# Editing a minibinder against L antigen family member 3

The binder covers a patch of L antigen family member 3 (from Coccinellidae, possibly a single domain) where a helix runs alongside the exposed edge of a strand. The structures and outcomes here are all model-based predictions, and none has been tested experimentally.

Target sequence: MSNKCEETTTLCIEIPFPSSRLAEVALHSLRVDTEPKRGGTTKTLEVVDNKLITYFAGSNLGSIRVSVNSFFDNIHIIKESIQLLGEPVSEHYSYLNNA

Starting binder, 85 residues: MSEEVILRIIISPPDDPDDYIEFEVPLLPDEDGGFILKLPSDHKDYNVNIEPESSDSDKRIEASFGKMTNDDGLLRVNVTLILKN

Predicted structure:
Amino acid sequence: MSNKCEETTTLCIEIPFPSSRLAEVALHSLRVDTEPKRGGTTKTLEVVDNKLITYFAGSNLGSIRVSVNSFFDNIHIIKESIQLLGEPVSEHYSYLNNA
Amino acid sequence: MSEEVILRIIISPPDDPDDYIEFEVPLLPDEDGGFILKLPSDHKDYNVNIEPESSDSDKRIEASFGKMTNDDGLLRVNVTLILKN
């Protein structure tokens, strides 16, 4: 009977990407990170269209802070990688280098 | 050299100072866009403060958020981030 999980506060963050493929790349990158161990915080990710949707759950907003900070740090790295590649549509073509 | 800007975002309910969150959002140099926050609907609105953390140069972040709307039991806020010179 004790199957009631402690879940008192939820925060959701939706981040749009230039395409659904890029949103899925971000999802995959974030999922391979180690989930929080015993902080009492959970993170659930999904992609809808071109948006990465992330739910954080914890005992209160303060307890979610570390996970949210890590999330935005990782998002920054992912966006930086996308910017360096010049939007993925041209990356593969420039590799061919048929000058 | 470093053109990266870091925003500190502080979200608090008006009547519950113990239930707040703060976090940092690093921005790319020409980042134009934002994200959507969905906050617990236990409160009808929240105070959202956005402060630049980095340098005192004339480069500024203009951050704004739209009206809060109820979306499936959460309060939705669009956050728009614009770098200005």
């Amino acid at each position: 009977m004790s199957n009631k999980c402690e879940e008192t506060t939820t925060l959701c963050i939706e981040i749009p990407f230039p395409s659904s493929r890029l949103a899925e790349v971000a999802l995959h990158s974030l999922r391979v990170d180690t989930e929080p161990k015993r902080g009492g915080t959970t993170k659930t990710l999904e992609v809808v269209d071109n948006k990465l949707i992330t739910y954080f759950a914890g005992s209160n907003l303060g307890s979610i802070r570390v996970s949210v900070n890590s999330f935005f740090d990782n998002i920054h790295i992912i966006k930086e990688s996308i910017q360096l590649l010049g939007e993925p549509v041209s990356e593969h073509y420039s590799y061919l280098n048929n000058a | 050299m470093s053109e990266e800007v870091i925003l500190r975002i502080i979200i608090s309910p008006p009547d519950d100072p113990d239930d707040y969150i703060e976090f940092e959002v690093p921005l790319l140099p020409d980042e134009d866009g934002g994200f959507i926050l969905k906050l617990p609907s236990d409160h009808k609105d929240y105070n959202v403060n956005i402060e630049p953390e980095s340098s005192d140069s004339d480069k500024r972040i203009e951050a704004s958020f739209g009206k809060m709307t109820n979306d499936d039991g959460l309060l939705r806020v669009n956050v728009t981030l614009i770098l200005k010179n």

Each step edits the parent sequence, the best design up to that point, and is judged against it. Edits are always in the binder.

## Step 1: F23L/L27I/F35G

Binder F23 rests on the target helix at V68, N69 and F72, and L27 grazes target H76. F35 lies against target I15 and F72. With these edits, would the predicted complex be more or less stable?

Result: Much less stable. No reliable binding pose emerges. Losing both aromatic rings probably strips too much cover from the nonpolar surface around target F72.

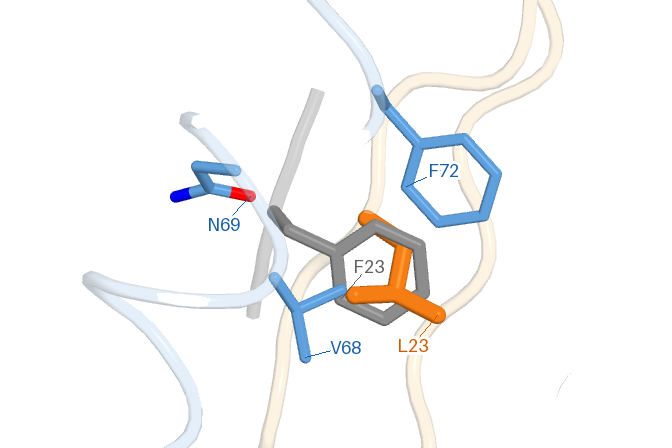
F23L beside target V68, N69 and F72, with the old side chain gray, the new one orange and target residues blue. These views use one predicted model apiece and draw its polar contacts as dashes; the text follows the consensus of the predictions, so the two can differ.

## Step 2: F23G/E31P

F23 sits on the target helix, while binder E31 forms a salt bridge with target K79. Is F23G/E31P predicted to help or hurt?

Result: It hurts badly, and the binder cannot be placed with confidence. Glycine offers no side chain to bury, while proline removes a charge and may distort its strand.

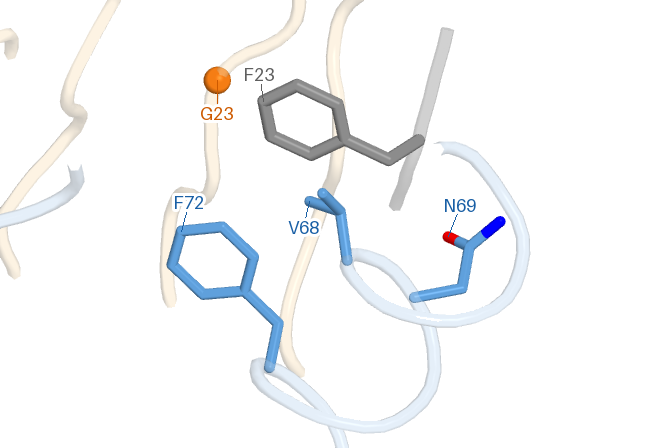
F23G, laid onto the parent's pose, with target V68, N69 and F72.

## Step 3: E4F/P29D/K38Q

Binder E4 hydrogen-bonds to target H76, and P29 has no lasting contact. K38 pairs its backbone with target C12 and its charge with target E14. Would these swaps be a predicted upgrade for binding?

Result: No, more of a wash. F4 meets target H76, K79 and E80, while binder L28 loses its contacts nearby. Q38 keeps the backbone bond, and binder R76 takes over the salt bridge to E14, which may offset the lost lysine.

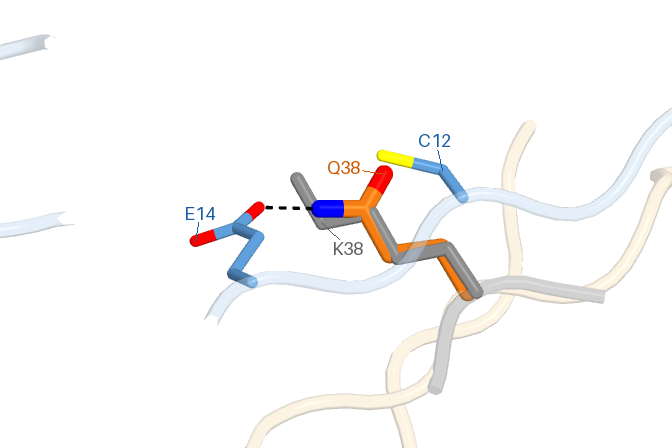
K38Q with target C12 and E14.

## Step 4: E4T/I21L/S57G

E4 bonds to target H76, binder I21 nestles against target L61, I64, R65 and V68, and S57 makes no regular contact. Do these edits reduce predicted affinity?

Result: No, it seems steady. T4 touches H76 without the hydrogen bond, and L21 keeps only R65. The lost contacts appear dispensable here.

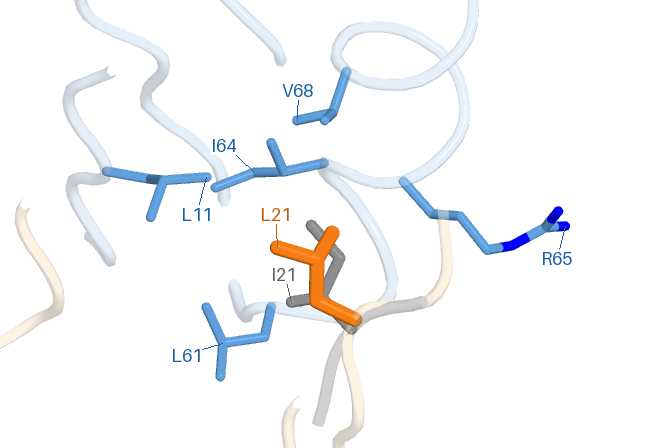
I21L among target L11, L61, I64, R65 and V68.

## Step 5: E4Q/D19L/I21W

E4 bonds to target H76 and I21 lies on the target helix. Binder D19 touches target N60 and bonds to the backbone of target L61. Is this variant a stronger or weaker predicted binder?

Result: Neither; it seems equivalent. Q4 retains the hydrogen bond, L19 leans on L61, and W21 reaches target L11 and L61. Nonpolar contact may compensate for the bond that D19 supplied.

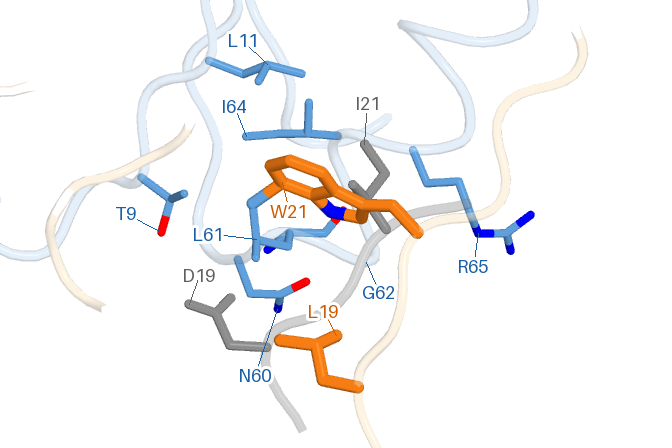
I21W and D19L near target L11, N60, L61, I64 and R65.

## Step 6: I21L/F35M

I21 contacts the target helix, and F35 spans target I15 and F72. Would the modelled complex become more or less stable?

Result: About equally stable. L21 touches target L61, I64 and R65, and M35 keeps F72 but not I15. Long, flexible methionine seems a passable substitute for the ring.

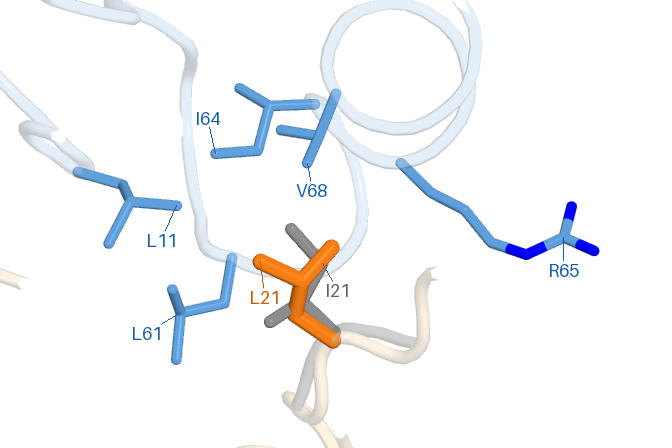
I21L with target L11, L61, I64, R65 and V68.

## Step 7: I21V/F35E

The same residues change: I21 near target L61 and V68, and F35 against target I15 and F72. Should this pair help or hurt predicted binding?

Result: It hurts greatly, leaving no dependable pose. Burying glutamate's charge against nonpolar side chains is the likely problem, although the shorter valine may contribute.

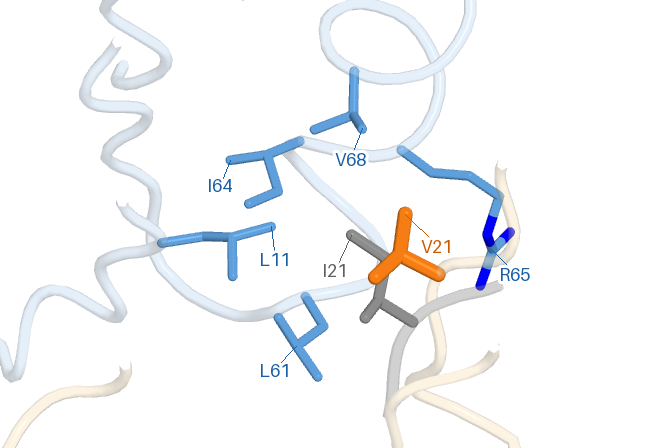
I21V with target L11, L61, I64, R65 and V68.

## Step 8: M1S/I21L/G33F

Binder M1 and G33 have no persistent target contacts, while I21 lies along the target helix. Suppose all three are swapped. Is that a predicted upgrade?

Result: Yes, an upgrade, and this becomes the parent sequence. F33 reaches target I15, F72 and K79, L21 meets target L11 and R65, and binder L37 also picks up L11. Since I21L appeared in two neutral variants and S1 makes no lasting contact, the added ring is the likeliest cause, though it is not tested alone.

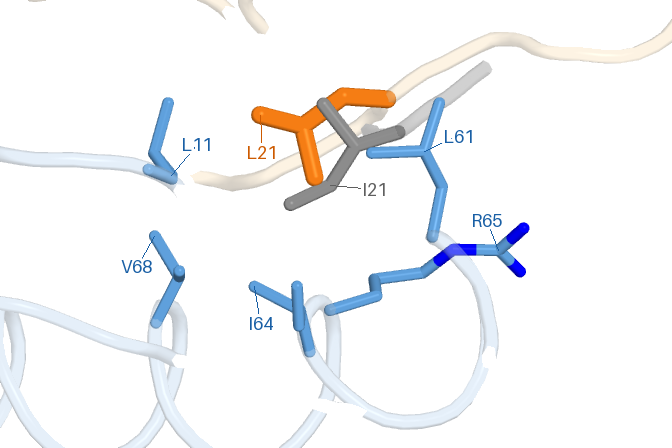
I21L with target L11, L61, I64, R65 and V68.

## Step 9: L21F/F35S

L21 now touches target L11 and R65, and F35 still covers target I15 and F72. Does L21F/F35S reduce expected affinity?

Result: Yes, it seems to fall sharply, with no trustworthy pose. The larger tryptophan was tolerated at 21 in an earlier parent, so suspicion falls on the small, polar serine at 35.

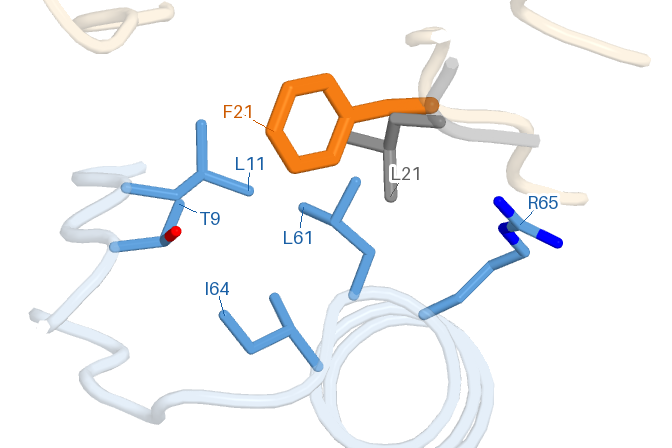
L21F with target T9, L11, L61, I64 and R65.

## Step 10: G34P/L37I

Binder G34 brushes target P16, and L37 rests on target L11 and I13. Would this be a stronger or weaker candidate in the predictions?

Result: Stronger, it seems, so both edits join the parent sequence. P34 lightly touches target P16 and Y95, and I37 keeps leucine's partners. Binder Y20 gains a hydrogen bond from its backbone to target R65, while binder P26 leaves target F72. Contacts at the edited sites explain little. Proline may stiffen the chain, and β-branched isoleucine may favor the strand.

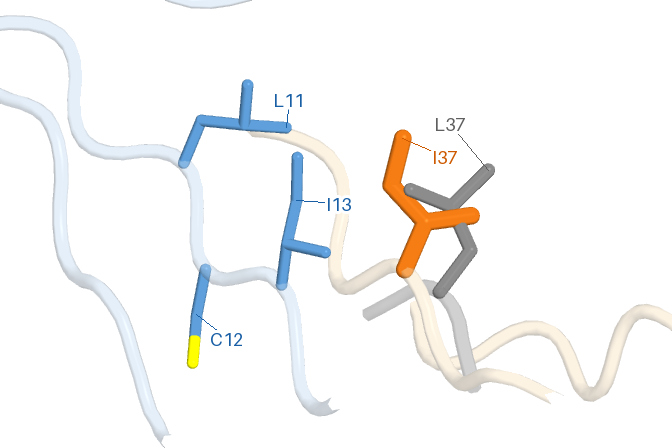
L37I with target L11, C12 and I13.

## Step 11: F35L/D42K

F35 lies against target I15 and F72, and binder D42 hydrogen-bonds to target T9. Would the predicted complex be more or less stable with these edits?

Result: Less stable. K42 still bonds to T9, but L35 loses I15, and binder I37 loses target L11 and I13. Methionine also lost I15 in a neutral variant, so the wider loosening or the charge reversal may matter more.

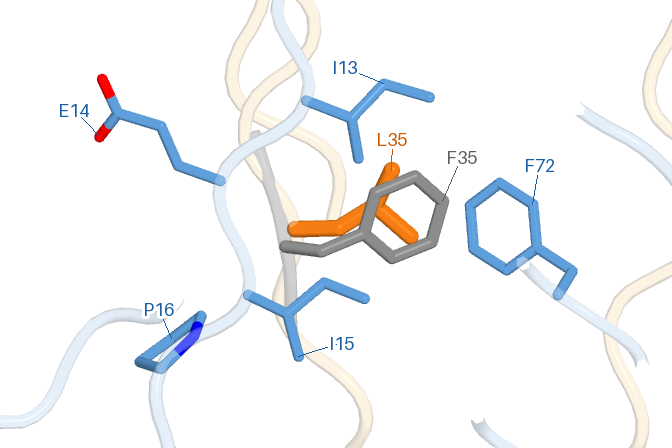
F35L with target I13, E14, I15, P16 and F72.

## Step 12: F35W/L39M/S41H

F35 contacts target I15 and F72, binder L39 skims target T10 and L11, and S41 has no regular partner. Do the predictions say these edits help or hurt?

Result: They hurt considerably. W35 keeps both partners, M39 reaches target L61, and H41 finds no lasting contact. This does not explain the drop, though tryptophan could be too bulky.

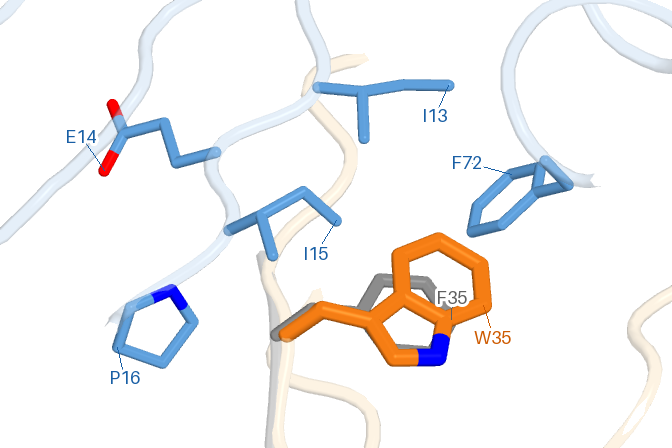
F35W with target I13, E14, I15, P16 and F72.

## Step 13: D18N/F23M

The backbone of binder D18 hydrogen-bonds to target R65, and F23 covers target V68, N69 and F72. Would D18N/F23M be an upgrade for modelled binding?

Result: No, roughly a wash. N18 loses its bond, but M23 holds V68 and F72, and binder P26 regains F72. Methionine apparently fills enough of the ring's space.

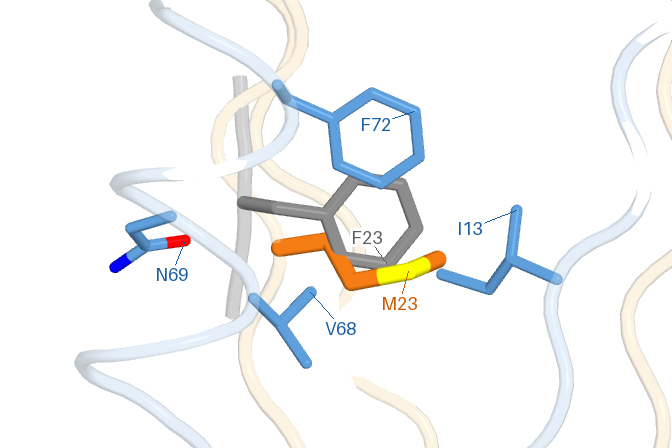
F23M with target I13, V68, N69 and F72.

## Step 14: I36L/D42G/L74F

Binder I36 pairs backbones with target E14, D42 bonds to target T9, and L74 grazes target T10 and C12. Do these edits lower predicted affinity?

Result: Yes, it seems to decrease. L36 keeps the pairing and F74 settles onto T10 and C12, while G42 loses T9. That bond also vanished harmlessly in step 13, so a floppier loop or weaker strand preference may be responsible.

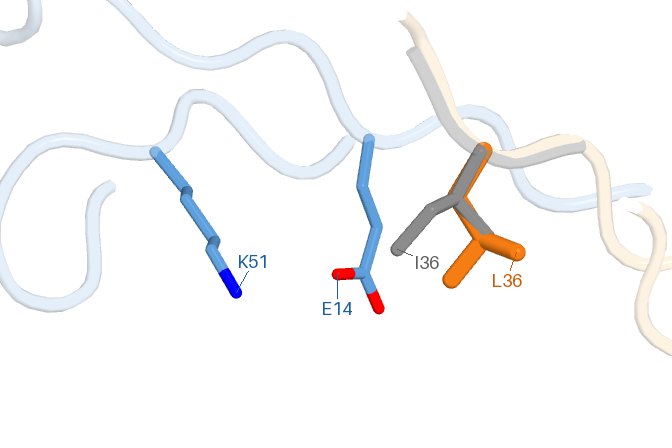
I36L with target E14 and K51.

## Step 15: E22K/I37Q/K38R

Binder E22 lies against target R65, and I37 against target L11 and I13. K38 bonds to target C12 and E14. Is the variant expected to be a stronger or weaker candidate?

Result: Far weaker, it seems, with no credible pose. Glutamine puts a polar group on a nonpolar surface, and K22 may repel R65. Either could outweigh the conservative K38R.

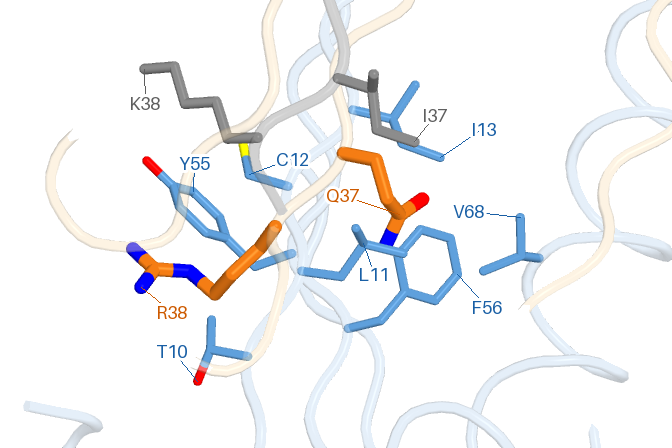
K38R and I37Q, laid onto the parent's pose, near target L11, C12, I13 and V68.

## Step 16: D19N/F23Y/L39S

D19 bonds to the backbone of target L61 and G62. F23 sits on target V68, N69 and F72, and L39 brushes target T10 and L11. Would the computed complex gain or lose stability?

Result: It loses a great deal, and its arrangement becomes uncertain. Tyrosine's hydroxyl may be buried without a partner, or serine may undermine the binder's strand.

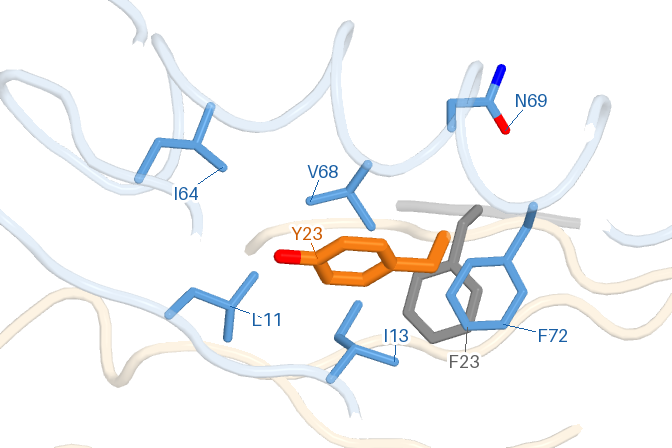
F23Y, laid onto the parent's pose, near target I13, V68, N69 and F72.

## Step 17: S2I/P40K

Binder S2 has no consistent contact, while P40 rests on target T9 and L61. Is S2I/P40K predicted to help or hurt?

Result: It hurts. K40 gains a backbone bond to target T10, but binder I36, I37 and K38 lose packing against target E14, L11 and C12, respectively. Proline may help keep this strand seated.

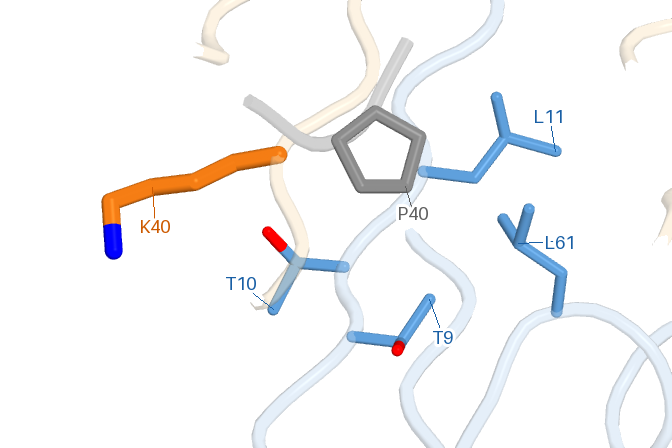
P40K with target T9, T10, L11 and L61.

## Step 18: L21H/P40K

In the parent sequence, L21 touches target L11, L61 and V68, and P40 touches target T9 and L61. Would these swaps upgrade predicted binding?

Result: No, a downgrade. K40 again bonds to target T10, but H21 makes only glancing contact, and binder D19 and Y20 lose hydrogen bonds to target L61 and R65. Histidine may be too polar here. Both P40K variants fare worse, which also casts doubt on that edit.

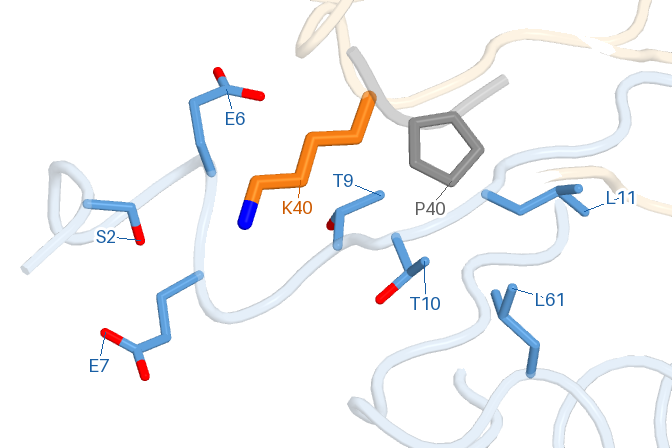
P40K near target T9, T10, L11 and L61.

## The final design: M1S/I21L/G33F/G34P/L37I

The best design comes from step 10 and includes the edits of step 8. It is predicted to bind far better than the start, with a confidently modelled interface.

Final binder: SSEEVILRIIISPPDDPDDYLEFEVPLLPDEDFPFIIKLPSDHKDYNVNIEPESSDSDKRIEASFGKMTNDDGLLRVNVTLILKN

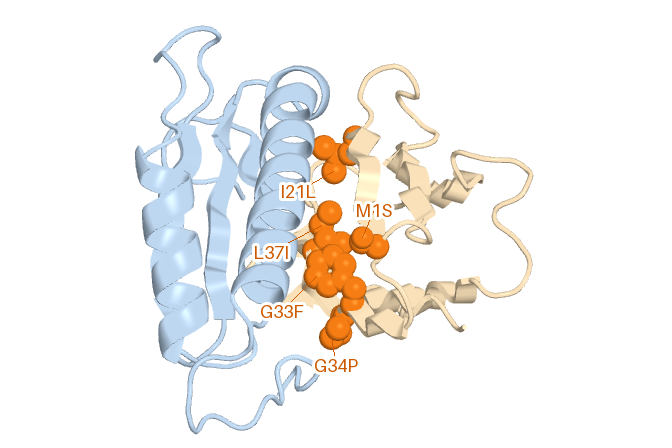
The final complex, with the target pale blue, the binder pale orange and side chains that differ from the start shown as orange spheres.

## What this target wants from a binder

The predictions favor nonpolar cover between the target's helix and strand. Phenylalanines at binder positions 23, 33 and 35 surround target F72, with 23 also reaching V68 and the others I15. Methionine appears tolerable at 23 or 35. Isoleucine at 37 suits target L11 and I13, while position 21 accepts isoleucine, leucine or tryptophan near target L61.

They also favor keeping the backbone pairing of binder 36 and 38 with target E14 and C12, along with prolines at 34 and 40. Salt bridges from binder E31 to target K79 and binder K38 to target E14 line the rim, although the latter seems replaceable. Position 4 tolerates varied side chains.

Avoid glycine at 23 or 35, polar or charged residues at 21, 35 or 37, and lysine at 40. Treat leucine or tyrosine at 23, and leucine or tryptophan at 35, with caution. Every step combines edits, so these single-position preferences remain inferences.